User: The target is oligoribonuclease.
Target sequence: MSKFKSNLVWIDLEMTGLNDDNVIIEIATLITDSKLEILEEGPSIAIHRTTEEMSTMEEWSLKHHTESGLLKRVHESNISLPDAEKLTIQFLSKWVNTGEAPLCGNSVHIDRRFLRKEMPLLEQFLHYHIIDVSSVKQLARRWYPNQKEPQKKREHLALADIRESVEELRWYRDNIFQKATEKNDEDSIS
Starting minibinder: RRVFLESDRRDPAEVFAEARRLAAEFARRNLSFILMFYADLDGRDPFVSFLFNARRNELRMYPSRQ

The predicted pose of the binder on its target:
């Protein structure tokens, strides 16, 4: 059984846009350990919204979510926002205790803003710290401008986007961070 | 303010005709809309959306991938 305190919660949200009147339409989650090994992929939940809430849809979001199939899943969904929150917390509770795990992903300050407004129980379930892969990317660009960045696969599913975020952080760990002493222990075992 | 509309028409000719009729009506009202359809294209069942922008008098279509 993996240690609960060191496990990481990875979340990706899809929204009708990024403004204050925009709303969440999908949540996907997964759990890794501290070494970025995936322990379990969580549910990918399209969330039912009223026509008034959907009217906030921005053009970029409409194009992307129609092309990816998300908008069809939202149209067909019977899962309410509170039920999506409950299902997500139920999944996370298998691997982490309340208040223990940081929120991980790319640009997760945006996701956290939407969680605070629309999924406050989930927002409070997470530790207040974040691990933002976009911040690591910004530092890598400034400190290692000649280093090639990891290639991105262009997936159309939110769960695939989270997997890409985990892979991106692994790339930075393996290629720009100083190696940990654990590797020396592994080599020295007789 | 944009109005969100849904339809379950499935014939491609009817889908595009409905979107154009709505665009003409909404242009006169200076209102924008989003309209969602299922469209039956070659035995596939793709989901499509339309965006009408009244300020630009522009109607765009976004097909889903199957």
């Amino acid at each position: 059984m993996s240690k609960f305190k060191s496990n990481l919660v990875w979340i990706d949200l899809e929204m009708t846009g990024l403004n204050d009147d925009n709303v969440i339409i999908e949540i996907a989650t997964l759990i890794t350990d501290s070494k970025l090994e995936i322990l379990e992929e969580g549910p990918s939940i399209a969330i039912h919204r009223t026509t008034e809430e959907m009217s906030t849809m921005e053009e970029w979001s409409l194009k992307h979510h129609t092309e990816s199939g998300l908008l069809k899943r939202v149209h067909e969904s019977n899962i309410s926002l509170p039920d999506a929150e409950k299902l997500t917390i139920q999944f996370l509770s298998k691997w982490v205790n309340t208040g223990e795990a940081p929120l991980c992903g790319n640009s997760v300050h945006i996701d956290r803003r939407f969680l605070r407004k629309e999924m406050p129980l989930l927002e409070q379930f997470l530790h207040y710290h974040i691990i933002d892969v976009s911040s690591v990317k910004q530092l890598a660009r400034r400190w290692y401008p000649n280093q090639k960045e990891p290639q991105k696969k262009r997936e159309h599913l939110a769960l695939a986007d989270i997997r890409e975020s985990v892979e991106e952080l692994r790339w930075y760990r393996d290629n720009i961070f100083q190696k940990a002493t654990e590797k020396n222990d592994e080599d020295s075992i007789s | 303010r944009r109005v969100f509309l849904e339809s379950d028409r499935r014939d491609p000719a009817e889908v595009f005709a409905e979107a154009r009729r709505l665009a003409a009506e909404f242009a006169r009202r200076n209102l924008s809309f989003i309209l969602m359809f299922y469209a039956d294209l070659d035995g596939r069942d793709p989901f499509v959306s339309f965006l009408f922008n009244a300020r630009r008098n522009e109607l765009r279509m976004y097909p889903s991938r199957q």
Every structure and binding verdict here is computed, not measured.

In the binder, loop residue Ser64 only grazes the target's Thr66 and Glu67. Is S64R positive, negative or null for predicted affinity?

Advisor: Negative, most likely, so the starting sequence remains the working design. Arginine might seem a natural partner for Glu67, but the variant has no reliable modelled pose, leaving the cause unclear.

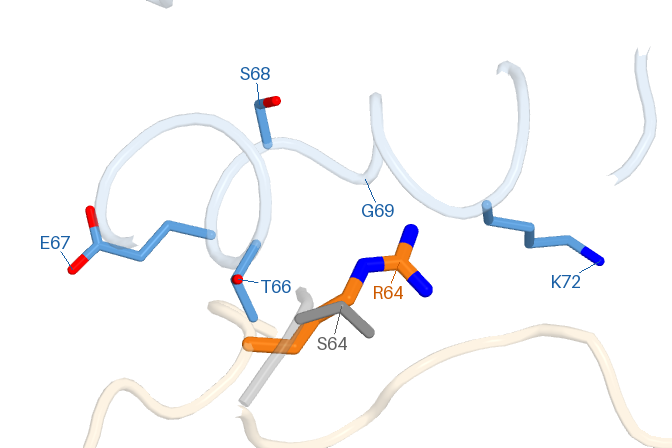
S64R near the target's Thr66 and Glu67, with the old side chain gray, the new one orange and target residues blue. In every panel, a dashed line is a polar contact in that particular model; the text counts only contacts that most of the models share.

User: The binder's Arg1, in a loop, forms a salt bridge with the target's Glu52. How does R1N stack up against the working design?

Advisor: Roughly level in predicted binding, and the swap is not kept. Asn1 makes no lasting contact, so the bridge seems dispensable, as charge pairs on flexible chain ends often are.

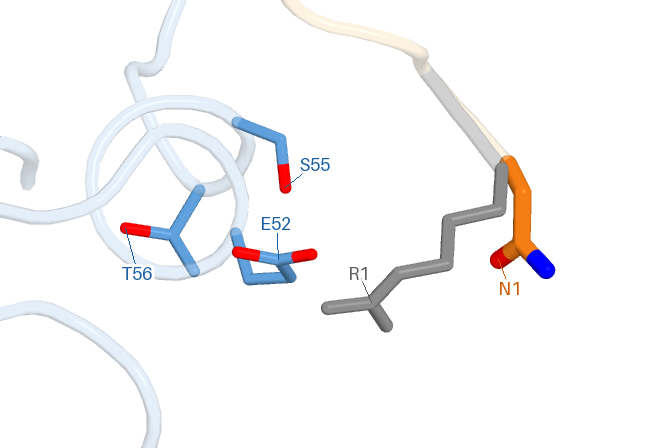
R1N with the target's Glu52, Ser55 and Thr56.

User: Leu51, on the binder's third strand, rests against the target's Glu59. With L51R, would the complex be more or less stable?

Advisor: Much less stable, by prediction, and no trustworthy pose emerges. Glu59 already pairs with the binder's Arg60, so another long, positive side chain may crowd a spot that leucine fits well.

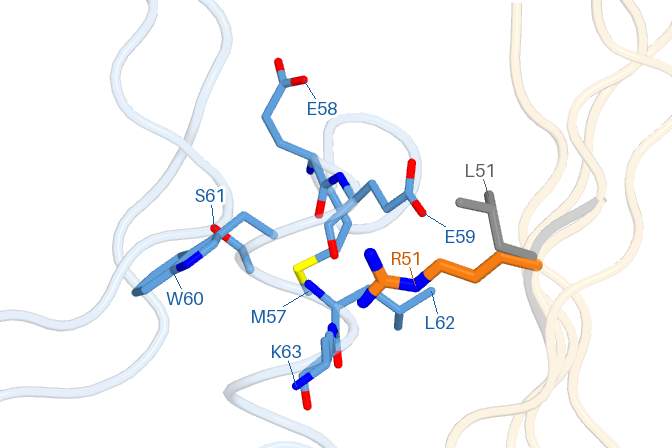
L51R laid onto the earlier design's pose, with the target's Glu59, Leu62 and their neighbours.

User: Phe37, on the binder's second strand, has no consistent contact with the target. How would you rate F37S for affinity?

Advisor: Strongly positive in the prediction, and it enters the working design. Ser37 does not engage the target either, so contacts don't explain the gain. Removing a bulky ring may let the sheet settle into a better shape for binding.

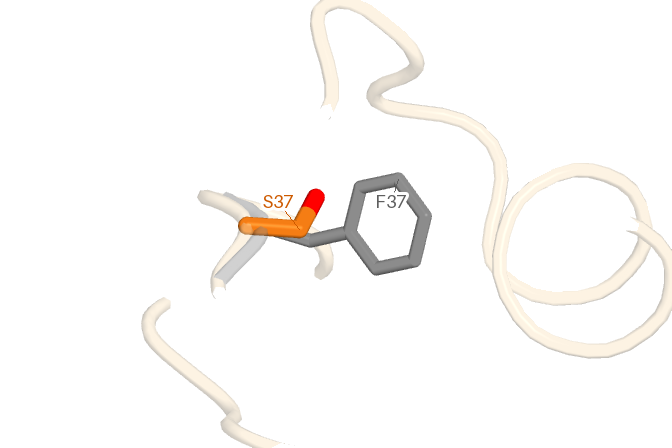
F37S, with no target residue close enough to draw.

User: Next door, the binder's Met36 lies against the target's Leu71 and His75. How does M36S compare with the working design?

Advisor: Ahead of it in predicted binding, so it is kept alongside F37S. Ser36 holds neither contact steadily. Methionine may be too large here, with a small side chain letting the surrounding sheet sit more comfortably on the target's helix.

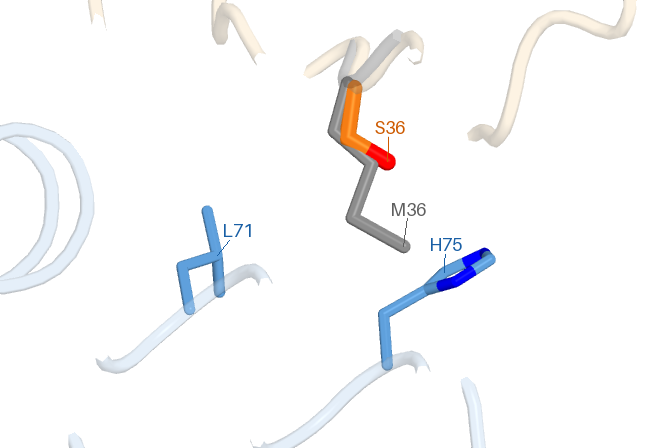
M36S with the target's Leu71 and His75.

User: The binder's Phe50, on the third strand, just brushes the target's Leu62. What would F50L do to the stability of the complex?

Advisor: The complex is predicted to be less stable, so Phe50 stays. Leu50 loses that faint contact, which seems too little to explain the drop. The ring may help support the strand that carries Ser49 and Leu51.

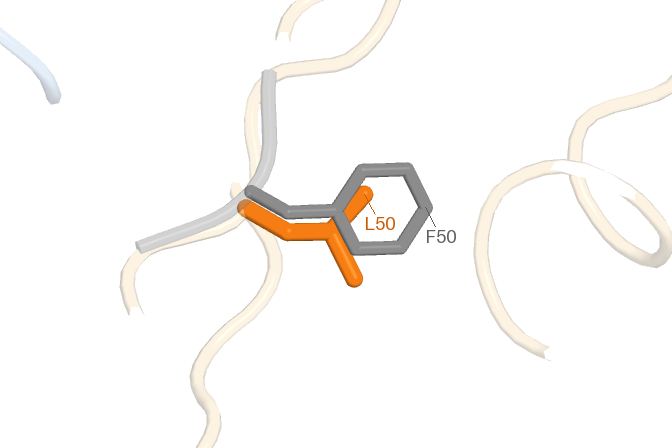
F50L, with no target residue within drawing range.

User: Pro63, on the binder's fourth strand, lightly touches the target's Thr66 and Glu67. Is P63V positive, negative or null?

Advisor: Positive for predicted affinity, and it joins the working design. Val63 touches the same two residues just as lightly, so the benefit probably comes through the backbone. Valine suits a strand and restores the amide hydrogen that proline lacks, which may steady neighbouring Tyr62.

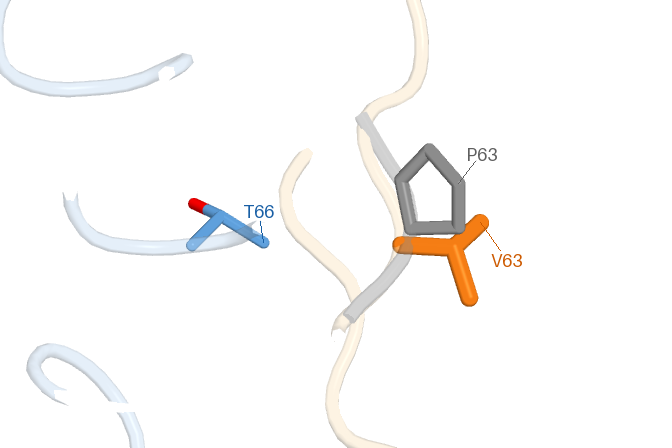
P63V with the target's Thr66.

User: The binder's Asp40 sits in a loop with no regular target contact. Where does D40R stand against the working design?

Advisor: About level in the predictions, so Asp40 stays. Arg40 finds no partner on the target either, which probably explains why reversing the charge matters so little.

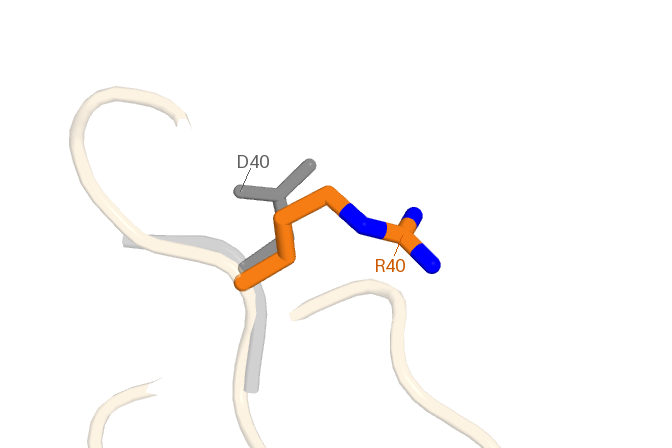
D40R, with no target residue near enough to show.

User: Leu31, in another binder loop, also makes no steady contact. Would L31R make the complex more or less stable?

Advisor: About equally stable, as modelled, and it is not adopted. Arg31 stays clear of the target. Elsewhere, the binder's Glu6 stops touching the target's His75, which suggests that this contact contributes little.

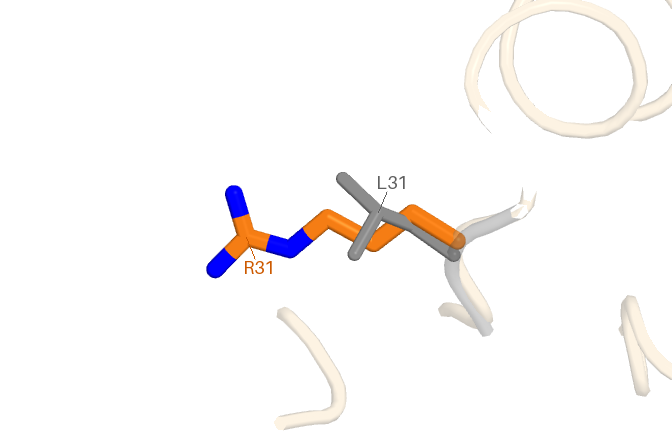
L31R, with no target residue in drawing range.

User: Ala27 lies in the binder's helix, without any stable target contact. How does A27G rate for affinity?

Advisor: Negative, the prediction says, so alanine stays. Gly27 does not engage the target either, but the binder's Tyr38 loses its packing against the target's His75 and Glu76. Glycine tends to weaken helices, and a looser helix may support the binding sheet less well.

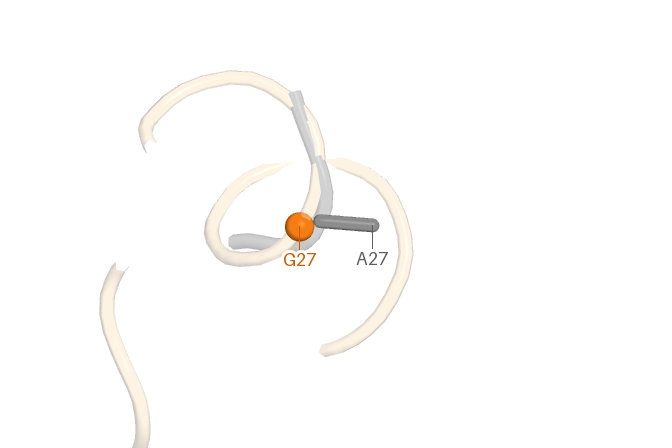
A27G, with no target residue close enough to appear.

User: Phe4, on the binder's first strand, sits against the target's Thr51, Met54 and Ser55. How does F4Q stack up?

Advisor: Far behind the working design in predicted binding. Gln4 reaches the same three residues, and the binder's Leu51 gains contact with the target's Leu62, but Glu6 comes away from the target's Thr51 and His75. A flexible, polar side chain probably cannot replace a broad, nonpolar ring against Met54, even when it has the same neighbours.

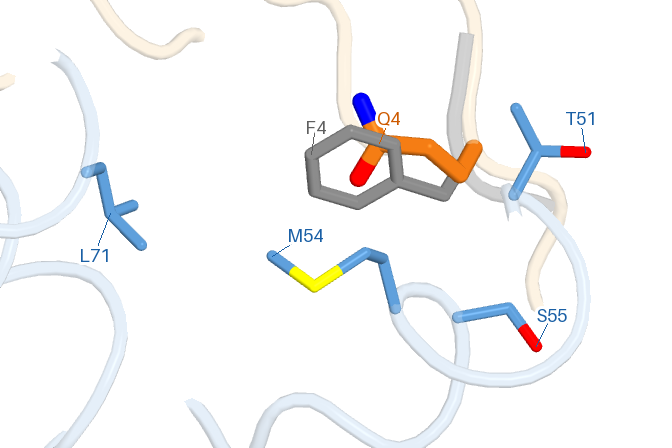
F4Q with the target's Thr51, Met54, Ser55 and Leu71.

User: In the working design, the binder's Ser36 now skims the target's Leu71. With S36W, is the complex more or less stable?

Advisor: Far less stable, according to the prediction. Trp36 presses on the target's Met54, Leu71 and His75, and the binder's Leu51 picks up Leu62. The binder's Glu6 trades its packing on Thr51 and His75 for a hydrogen bond to His75, while Tyr62 loses its hydrogen bond to the target's Glu59. The large ring seems to act as a wedge, making contacts of its own while disturbing others.

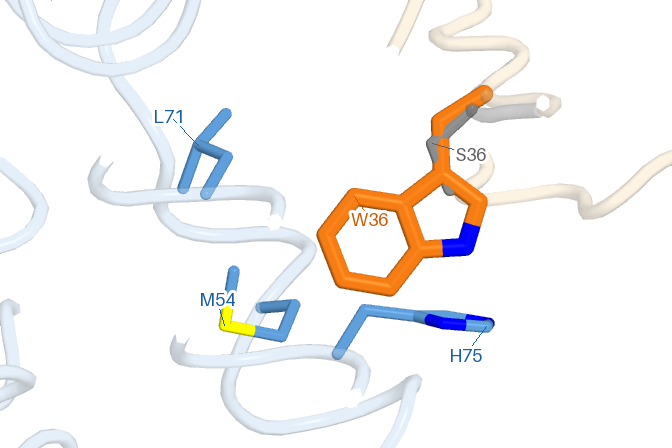
S36W with the target's Met54, Leu71 and His75.

User: Starting again from Ser36 and its light touch on the target's Leu71, how would you rate S36Y?

Advisor: Strongly negative for predicted affinity, so serine stays. Tyr36 leans on the target's His75, and the binder's Glu6 loses the target's Thr51. Methionine, tryptophan and tyrosine all make more contact than serine and all fare worse, which suggests there is little room here.

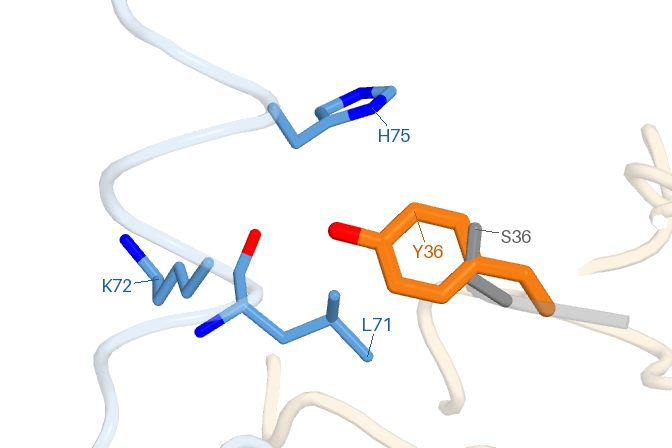
S36Y with the target's Leu71, Lys72 and His75.

User: Back at the binder's Phe4, which covers the target's Thr51, Met54 and Ser55, how does F4L compare with the working design?

Advisor: Far behind in predicted binding, so Phe4 remains. Leu4 keeps Thr51 and Met54 but misses Ser55, while the binder's Glu6 leaves Thr51 and gains a hydrogen bond to the target's His75. With both glutamine and leucine falling short, the patch appears to need the size and flat face of the ring, beyond simple hydrophobicity.

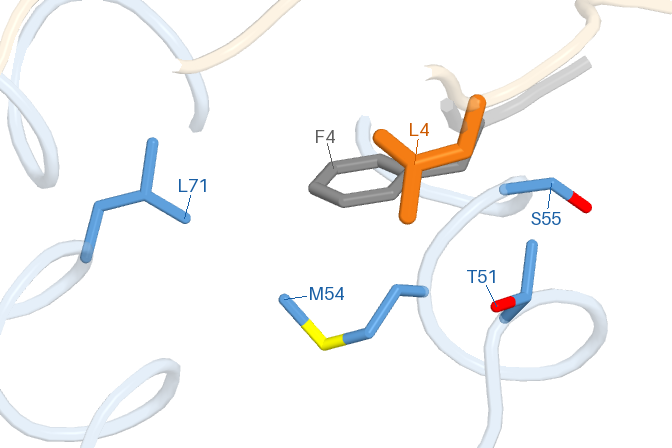
F4L with the target's Thr51, Met54, Ser55 and Leu71.

User: The binder's loop residue Arg56 forms a salt bridge with the target's Glu59. Would R56F leave the complex more or less stable?

Advisor: About as stable as before in the model, and the swap is set aside. Phe56 has no steady target contact, and the binder's Glu6 slips off the target's His75. The binder's Arg60 and Tyr62 still engage Glu59, probably making this extra bridge redundant.

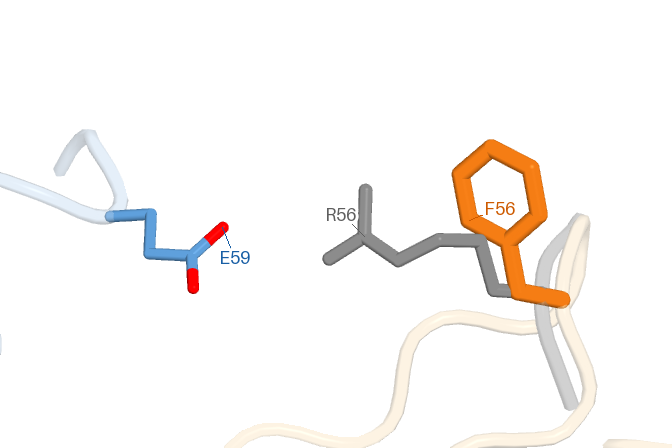
R56F with the target's Glu59.

User: Arg65, in the binder's tail, meets the target's Glu67 through a backbone-to-backbone hydrogen bond, packing and a salt bridge. Is R65N positive, negative or null?

Advisor: Strongly negative for predicted affinity, so arginine stays. Asn65 keeps the backbone bond and the packing but loses the salt bridge, pointing to that charge pair as the likely cause. Unlike the bridges from Arg1 and Arg56, it is backed by a main-chain bond to the same residue, which may hold it in place.

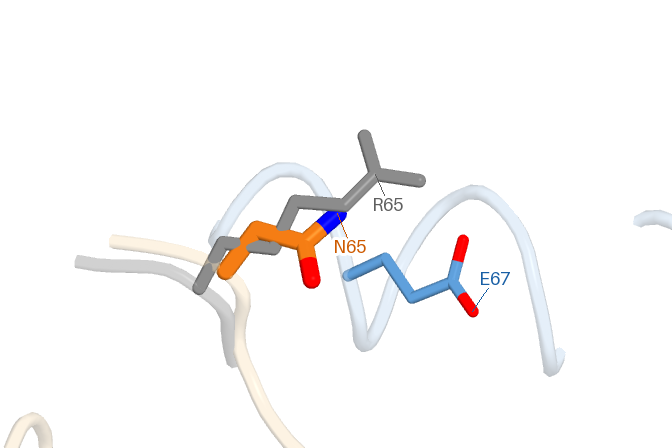
R65N with the target's Glu67.

User: Which design comes out best overall?

Advisor: The one carrying M36S/F37S/P63V, which has a confidently modelled interface and is predicted to bind far better than the starting design.

Its sequence is: RRVFLESDRRDPAEVFAEARRLAAEFARRNLSFILSSYADLDGRDPFVSFLFNARRNELRMYVSRQ

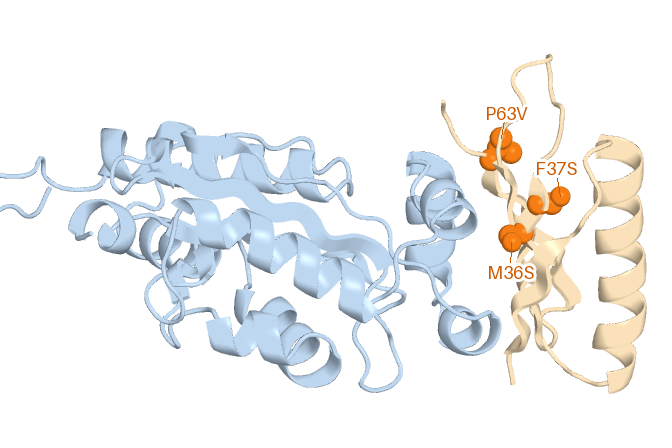
The final complex, with the target pale blue, the binder pale orange and the side chains that differ from the start as orange spheres.

User: What does this target want from a binder?

Advisor: The predictions favor a sheet laid across the largely helical surface from the target's Thr51 to Glu76. On the binder, they favor an aromatic ring at position 4 against Thr51, Met54 and Ser55, leucine over arginine at 51 beside Glu59, and a long, positive side chain at 65 to pair with Glu67.

Other binder residues fill out the modelled interface, though no swap tests them. Nonpolar Ile34 covers Met57 and Leu62, while the rings of Phe47 and Tyr38 span Leu71, Lys72, His75 and Glu76 between them. Ser49 and Tyr62 both rest on Leu62 and Thr66. Hydrogen bonds link Tyr38 to Glu76, Ser49 to Thr66, Tyr62 to Glu59 and Arg2 to the backbone of Met57, and Arg60 forms a salt bridge with Glu59.

The predicted gains come from residues with little or no target contact of their own: small serines at binder positions 36 and 37, and strand-friendly valine at 63. The predictions argue against bulk at 36, arginine at 64, glycine at helix position 27 and trimming Phe50 to leucine, while the swaps tried at 1, 31, 40 and 56 make little difference.